The target is C1q-related factor-like, a protein from the clam *Ruditapes philippinarum*; the sequence shown may be a single domain of it.

Target sequence: MDAHLEHAGIHQTVVFDVVVTNLGNGYNKHFGVFVAPVTGTYVFSTTLVSYNFASTHAQFLVNGTAISNMYVSSGNSGTGDDTTSQTIVLQLQQGDDVAIQNLDSDKGFLGASYSTFSGFLLYGGVSTSAIIGK

Starting binder sequence: SELDEVFQQQIDAVKEAVREQLEQLRRKARRKDGGEKGKEEKEFLEQQIPQSLQTMEELDAMEAEHRALAAQ

This is the structural model for those sequences.
């Protein structure tokens, strides 16, 4: 993620706008969605950094349904932003989608390659990685 | 085989990452202050712990299944 995400609304998709690796063309940087190119078992990781010292909730979504919640806390000092990371394992069918969504009104995530989203296929074919956003 | 080694290396790397994420999550929750806001934030952070534990259990199960198939 190069640009900071600012003023994100409730249920706004987090878009990782700089794509480093996109084998199998799974990630769509215009919608912020990874679409599974093959059926199999995938591992996804995200690192989210708070913006402007404001904490927010976020979610992993599969096909628009929330599957895991995250709390992206700001730092305790009152002068810094802080990092939250989560890894999930998902059994996906070809065409299933995965995204990260902001939950709290008027929040953001730090860009400049601090917030990231990655995934790869573990079972069911050749390994693929979508290294998304720095 | 080489594929079995690559799979095992990937699983080991992901398990290590999940362990680090879990440890950081617990540390951050412990460092929240005892005020009303700090207790609320602690609860939000701790609510993520079950998912991280589930992810570890899933990785352990996949590792066990892979080892069983490789032994055939």
């Amino acid at each position: 993620m190069d640009a900071h995400l600012e003023h994100a609304g409730i249920h706004q998709t987090v878009v990782f706008d700089v794509v480093v690796t996109n084998l199998g063309n799974g990630y769509n940087k215009h919608f912020g969605v990874f679409v599974a190119p093959v059926t199999g078992t995938y591992v996804f990781s995200t690192t989210l950094v708070s913006y402007n010292f404001a904490s927010t909730h976020a979610q992993f979504l599969v096909n628009g349904t929330a599957i895991s919640n995250m709390y992206v806390s700001s730092g305790n000092s009152g002068t810094g932003d802080d990092t939250t990371s989560q890894t999930i394992v998902l059994q996906l069918q070809q065409g299933d989608d995965v995204a990260i969504q902001n939950l709290d009104s008027d929040k953001g995530f730090l860009g400049a390659s601090y917030s990231t989203f990655s995934g790869f296929l573990l079972y069911g074919g050749v390994s693929t990685s979508a290294i998304i956003g720095k | 085989s080489e594929l079995d080694e690559v799979f095992q290396q990937q699983i080991d790397a992901v398990k290590e990452a999940v362990r680090e994420q879990l440890e950081q999550l617990r540390r951050k929750a412990r460092r929240k202050d005892g005020g009303e806001k700090g207790k609320e934030e602690k609860e939000f952070l701790e609510q993520q712990i079950p998912q991280s534990l589930q992810t570890m259990e899933e990785l352990d199960a996949m590792e066990a299944e892979h080892r069983a198939l490789a032994a055939q």

Every structure and every outcome described here was computed, not measured in a laboratory.

The first round combined three replacements in the binder: F7W in helix 1, and F44Q and L59Q in helix 2. Predicted affinity decreased sharply, and the parent was kept. In the parent, F7 lay against the target's L122 and Y123, F44 against H57 and Y71, and L59 against V89. With the replacements, no dependable binding arrangement was predicted. Two of the three exchanged a nonpolar side chain for a polar amide, which probably cost hydrophobic contact, though the round cannot separate their effects from that of the bulkier tryptophan.

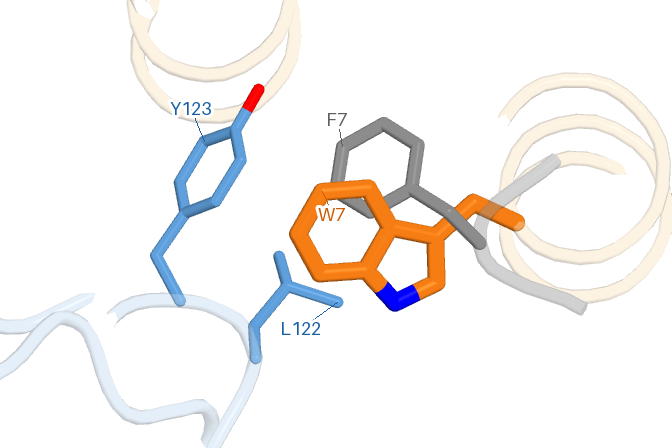
The F7W replacement laid onto the earlier design's pose, with the old side chain in gray, the new one in orange and the target's L122 and Y123 in blue. In every panel, a dashed line is a polar contact in that particular model; the description keeps to bonds found in a majority of the models.

The second round brought together K32Q, in the loop between the helices, with Q51T and L59Y in helix 2. The trio was expected to hurt binding badly, so the parent stayed. K32 had hydrogen-bonded to the target's N76 and to the backbone of S74, Q51 had rested on S68 and I88, and L59 had covered V89. None of these contacts could be placed reliably afterward. Threonine is shorter than glutamine and may not have filled the space at S68 and I88, but any of the three could be responsible.

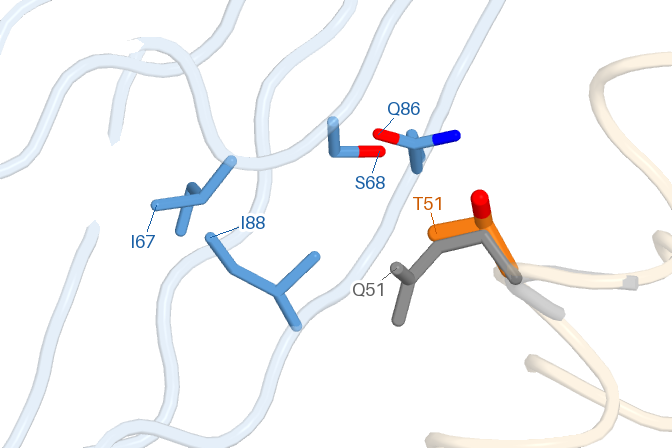
The Q51T replacement laid onto the earlier design's pose, near the target's S68, Q86 and I88.

Next came K32E in the loop, with E41I and F44Y in helix 2. Predicted binding was weaker, and the parent was retained. E41 had hydrogen-bonded to the target's S55 and Y71; I41 kept only its packing against Y71, probably because an isoleucine side chain cannot hydrogen-bond. E32 did little more than graze N76, where K32 had made hydrogen bonds, and the bond from R31's backbone to N76 also disappeared. Y44 still covered H57 and Y71, as F44 had.

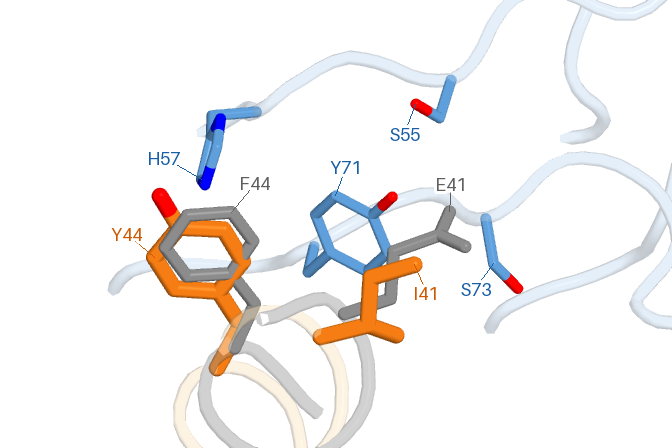
The E41I and F44Y replacements beside the target's S55, H57, Y71 and S73.

The fourth round paired Q21K in helix 1 with E58N in helix 2. The pair was predicted to diminish binding severely, leaving the parent in place. Q21 had been a busy residue, lying against the target's S85 and Q86 while hydrogen-bonding to T87 and to its backbone. E58 had only brushed V89. No credible arrangement emerged for the variant. Lysine is longer and charged, and it lacks glutamine's amide, so it probably could not reproduce the paired bonds at T87; the share owed to E58N is unknown.

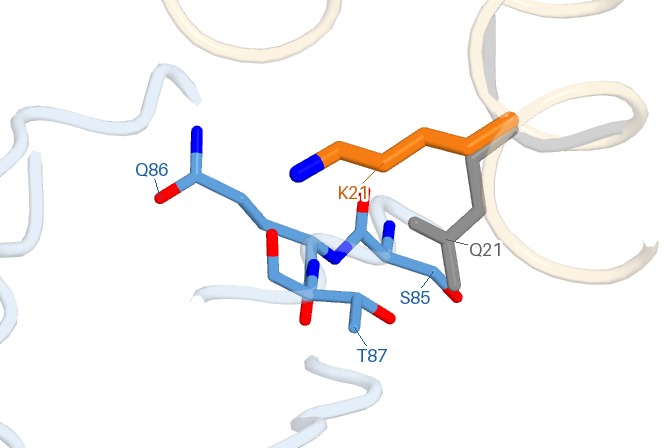
The Q21K replacement laid onto the earlier design's pose, near the target's S85, Q86 and T87.

Two glutamates followed: V18E in helix 1 and L45E in helix 2. Predicted affinity fell steeply, and the parent did not change. V18 had packed against the target's T87, and L45 against Y71. The model offered no reliable position for either glutamate. Both replacements put a negative charge where a nonpolar side chain had been in contact, and burying that charge was probably costly. Which of the two mattered more cannot be told.

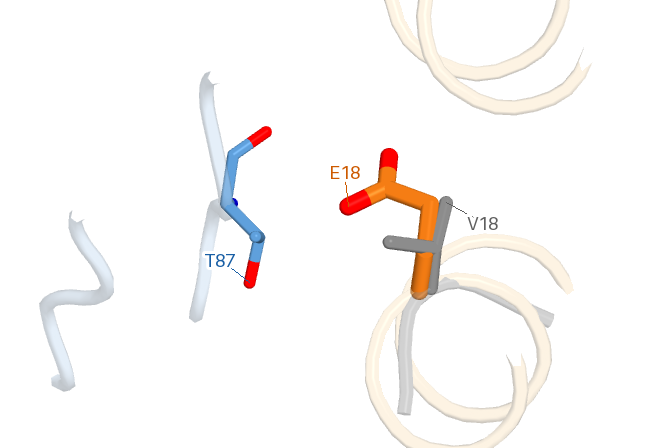
The V18E replacement laid onto the earlier design's pose, beside the target's T87.

Round six joined Q10V in helix 1 to T55L in helix 2. Much weaker binding was predicted, and the parent stood. T55 had both packed against the target's T87 and hydrogen-bonded to its backbone, while Q10 had made only light contact with F120 and L122. Neither new side chain could be placed with confidence. Leucine has no hydroxyl group, so the bond to T87 could not survive, a likely but unproven part of the loss.

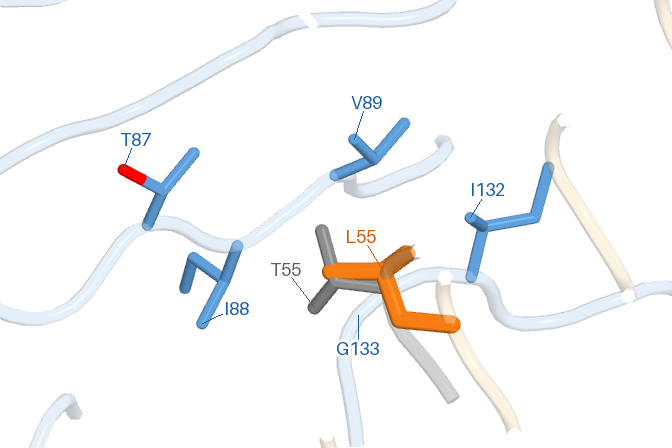
The T55L replacement near the target's T87, I88 and V89.

The seventh round held Q10N in helix 1 with E41R and E58Y in helix 2. It was expected to hurt, and the parent was kept. Several contacts were in fact gained: N10 settled against the target's F120, Y58 against V89, and Q51 hydrogen-bonded to S68. However, E41's bonds to S55 and Y71 were gone, and R41 instead bonded to the backbone of S74, where K32 lost its own bond. R31's backbone bond to N76 vanished too. Two positively charged side chains may have competed for the same stretch of loop.

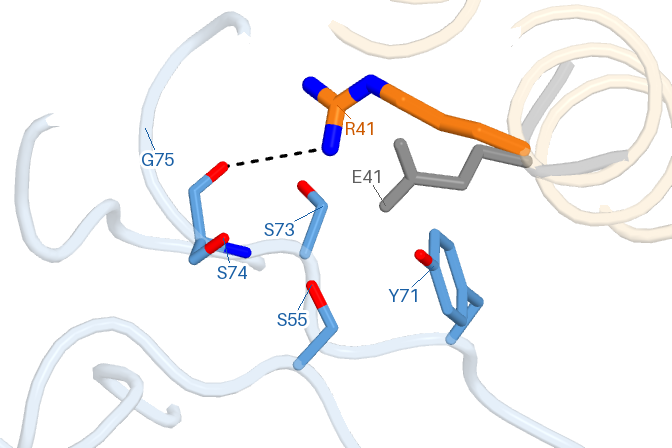
The E41R replacement near the target's S55, Y71, S73 and S74.

K28E in helix 1 and M62G in helix 2 were tried together next. Predicted binding was far weaker, so the parent remained. K28 had formed a salt bridge with the target's D82 and a hydrogen bond to the backbone of T83; M62 had packed against T41 and L122. No trustworthy complex was predicted for the variant. Glutamate would set a negative charge facing the negative D82, a probable source of repulsion, while glycine removed M62's whole side chain. The two effects were not separated.

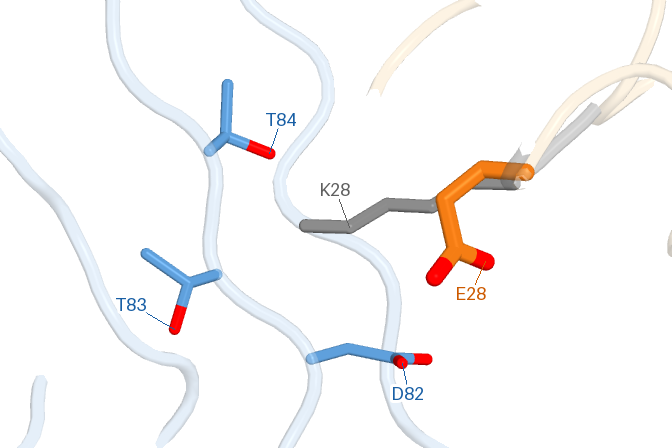
The K28E replacement near the target's D82, T83 and T84.

In round nine, three neighbors in helix 2 changed at once: F44I, L45F and Q48I. The set was predicted to diminish binding greatly, and the parent was not replaced. I44 still touched the target's Y71 but no longer H57, F45 kept its contact with Y71, and I48 stayed against M70 without Q48's hydrogen bond to the backbone of Y71. The whole pose shifted, and the bonds from Q21 to T87 and from K28 to D82 were lost. Isoleucine's inability to hydrogen-bond at position 48 may have contributed.

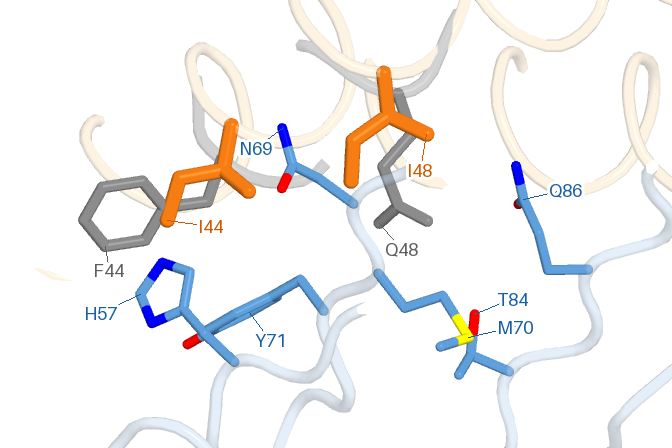
The Q48I and F44I replacements near the target's H57, M70, Y71 and Q86.

The tenth round placed E58Q and H66Q in helix 2. Predicted affinity increased, and both replacements were carried forward into a new parent. E58 had merely brushed the target's V89, whereas Q58 hydrogen-bonded to V89's backbone. H66 had lightly touched Y123, and Q66 made no lasting contact. Glutamine's neutral amide probably suited the place beside V89 better than glutamate's charge, although H66Q was never tested apart from it.

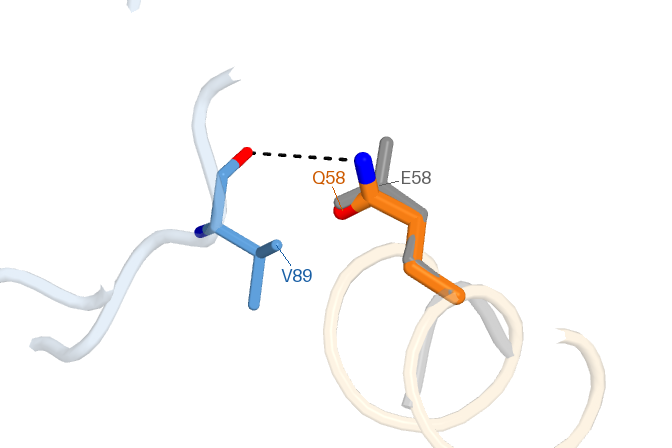
The E58Q replacement beside the target's V89.

Three more helix 2 positions changed in the next round: F44E, Q48N and S52L. Binding was predicted to be far weaker, and the round-ten parent stayed. F44 had covered the target's H57 and Y71, and Q48 had packed against M70 while bonding to the backbone of Y71. S52 had no steady contact with the target. No convincing arrangement was predicted, so the contacts do not show which replacement was at fault; leucine's added nonpolar bulk at position 52 is one possibility.

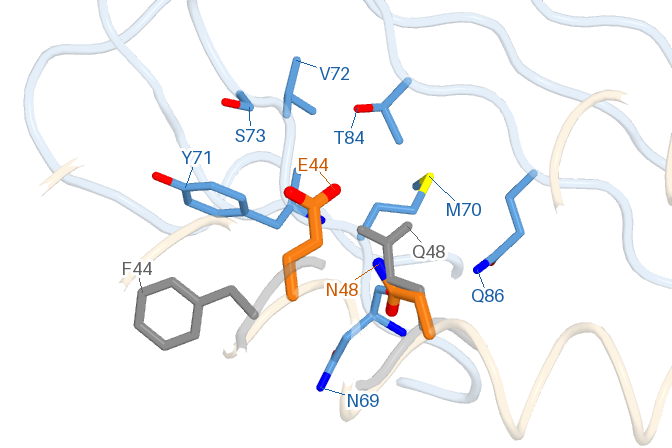
The Q48N and F44E replacements laid onto the earlier design's pose, near the target's H-bonding strand residue Y71 and its neighbors M70, S73 and Q86.

Round twelve used F44E and Q48N again, this time with L3E near the start of helix 1. The combination was predicted to boost binding, and all three replacements joined the parent. E44 hydrogen-bonded to the target's H57 and still lay against Y71. N48 kept a bond to Y71's backbone, packed against Y71 itself, and gained a bond from its own backbone to Q86. Q51 also reached Q86. Position 3 touched nothing before or after. A carboxylate may pair well with the polar histidine, but the three replacements were not separated.

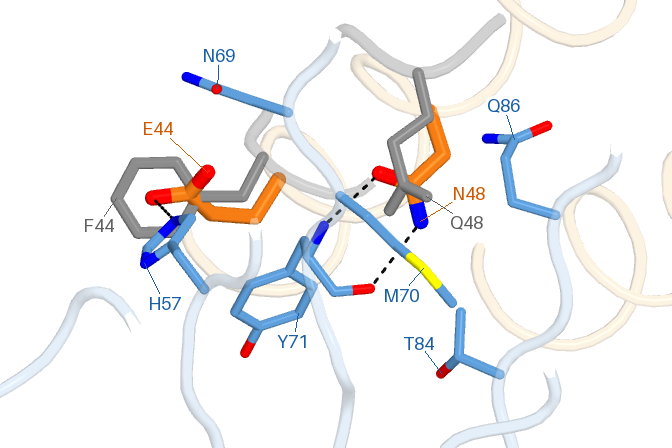
The Q48N and F44E replacements near the target's H57, M70, Y71 and Q86.

The thirteenth round tried L45M and S52L in helix 2. Predicted binding was weaker, and the parent held. L45 had packed against the target's Y71 and S73, but M45 found no lasting contact. S52, which hydrogen-bonded to Q86 in this parent, became a leucine that could only pack there, a probable cost. E44 also lost its bond to H57. New bonds from K37 to S74 and from E40 to S55 did not make up the difference.

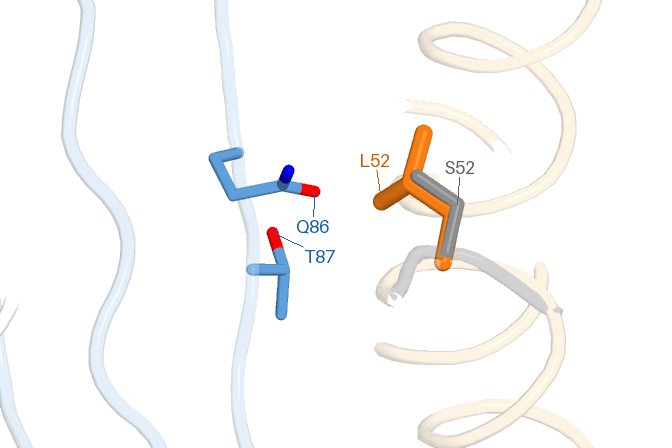
The S52L replacement near the target's Q86 and T87.

Two helix 1 replacements, V6L and F7Y, came next. Predicted affinity was essentially unchanged, and the parent was kept. V6 had no steady contact, while L6 reached the target's Y123. Y7 held on to Y123, as F7 had, and added L122. Tyrosine keeps phenylalanine's aromatic ring, which probably explains why the exchange was tolerated; the extra contacts brought no predicted gain.

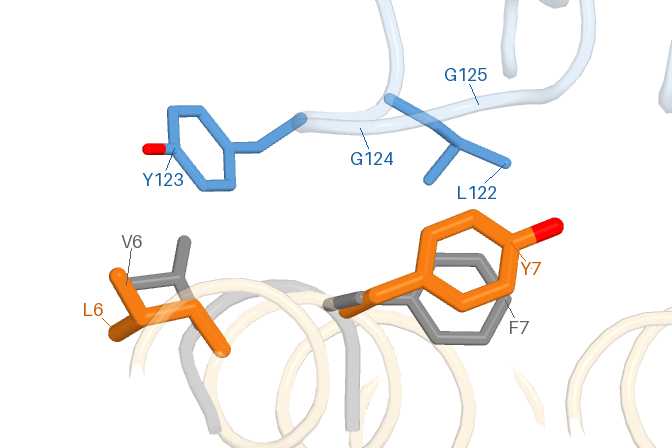
The F7Y and V6L replacements near the target's L122, Y123 and G124.

Round fifteen combined V6L in helix 1 with G38N and S52L in helix 2. It was expected to hurt, and the parent remained. L6 made no lasting contact this time, and N38 only skimmed the target's N76. L52 again exchanged the hydrogen bond to Q86 for packing, the likeliest cost, since leucine's side chain cannot form such a bond. E44 lost H57, and both L45 and N48 came away from Y71. E40 gained bonds to S55 and S74, without rescuing the prediction.

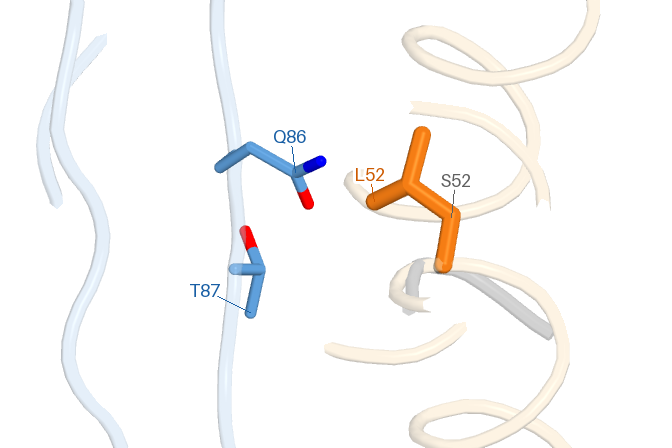
The S52L replacement near the target's Q86 and T87.

F7Y returned in round sixteen, now alongside E41D in helix 2. The pair was predicted to diminish binding, so the parent stood. Y7 moved from the target's Y123 to L122 and G124, and D41 lost E41's light touch on Y71 and N76. The pose shifted: Q10 left F120, I11 left L122, and D82 exchanged its salt bridge with K28 for ones with R31 and K37. Aspartate's shorter side chain may have played a part, but the contacts do not settle the cause.

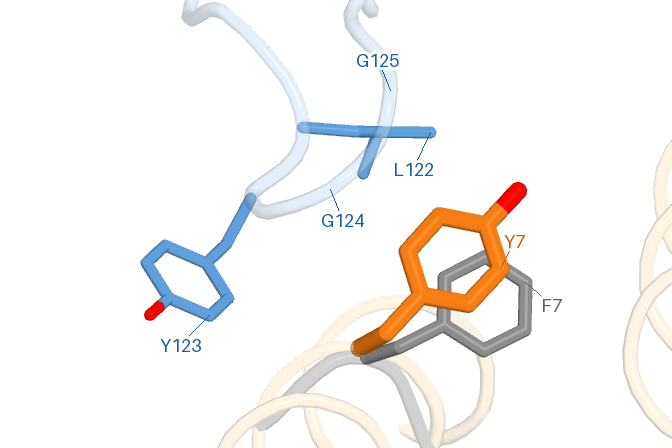
The F7Y replacement near the target's L122, Y123 and G124.

The seventeenth round made P50Q and L53Q in helix 2. Binding was predicted to be about the same, and the parent did not change. Neither position had a steady contact with the target before or after, which probably explains the indifference to swapping nonpolar for polar side chains. The one gain, E44 packing against H57, had no visible effect on the outcome.

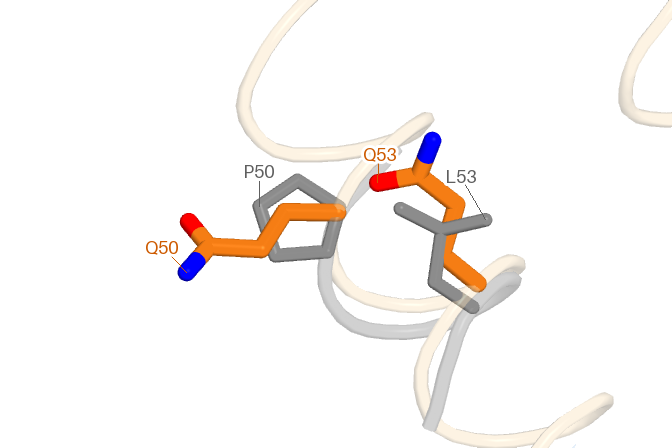
The P50Q and L53Q replacements, with no target residue close enough to be drawn.

The last round paired K28F in helix 1 with Q51K in helix 2. Predicted affinity decreased, and the parent was retained. K28's salt bridge with the target's D82 and its bond to T83's backbone were gone, leaving F28 in slight contact with T83. K51 skimmed S68, N69 and Q86, where Q51 had hydrogen-bonded to S68 and packed against Q86 and I88. Phenylalanine carries no charge to answer D82, a likely loss that K32's new salt bridge there did not offset.

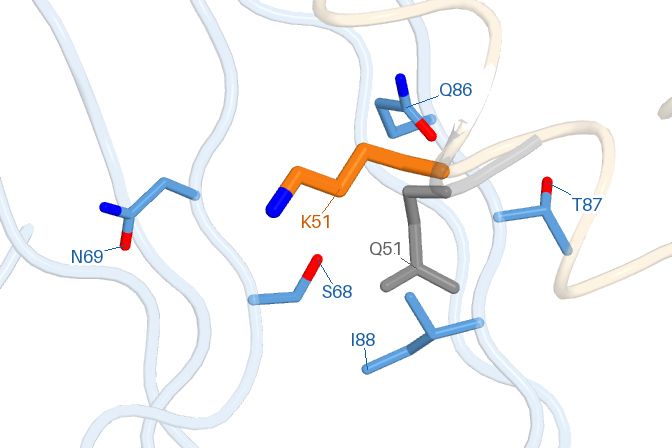
The Q51K replacement near the target's S68, N69, Q86 and I88.

The best design overall was therefore the parent from round twelve, carrying L3E, F44E, Q48N, E58Q and H66Q. Its predicted binding was far stronger than that of the starting design.

Final binder sequence: SEEDEVFQQQIDAVKEAVREQLEQLRRKARRKDGGEKGKEEKEELEQNIPQSLQTMEQLDAMEAEQRALAAQ

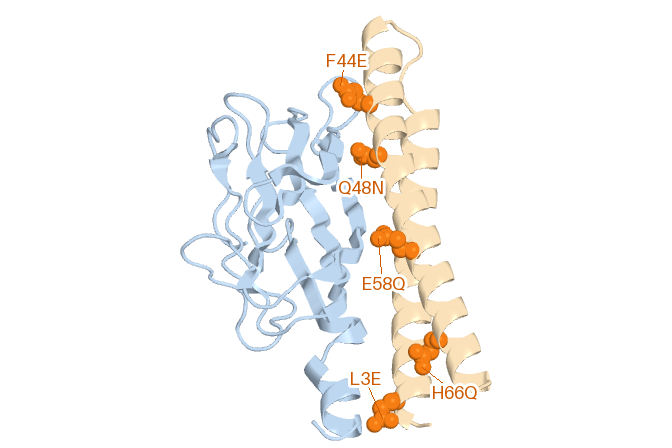
The whole final complex, with the target in pale blue, the binder in pale orange and the side chains that differ from the start as orange spheres.

What this target wants, as far as the predictions show, is a nonpolar face on helix 1 bordered by well-placed polar groups. F7, I11 and V14 cover the target's L122, Y123, V43 and F120, and V18 meets T87. An aromatic ring is favored at position 7, where tyrosine was tolerated in one pairing; I11 and V14 were never varied. Across the interface, L59 and M62 supply nonpolar contact near V89 and L122, and L45 does so at Y71 and S73. Every replacement tried at these three positions came in a losing set.

The polar positions appear more exacting. Position 28 favors a positive charge facing D82, since both glutamate and phenylalanine accompanied losses. Q21 and T55 are best kept for their hydrogen bonds at T87, and Q51 for its contacts with S68, Q86 and I88. K32 serves the loop around S74. Glutamate at 44, asparagine at 48 and glutamine at 58 are favored for their bonds to H57, to Y71's backbone and to V89's backbone, though each arrived with other replacements and its own share is unproven.

The predictions advise against burying a charge at V18 or L45, and against leucine at position 52, which was present in three losing rounds but never tested alone. Positions 50 and 53, which face away from the target, leave more freedom.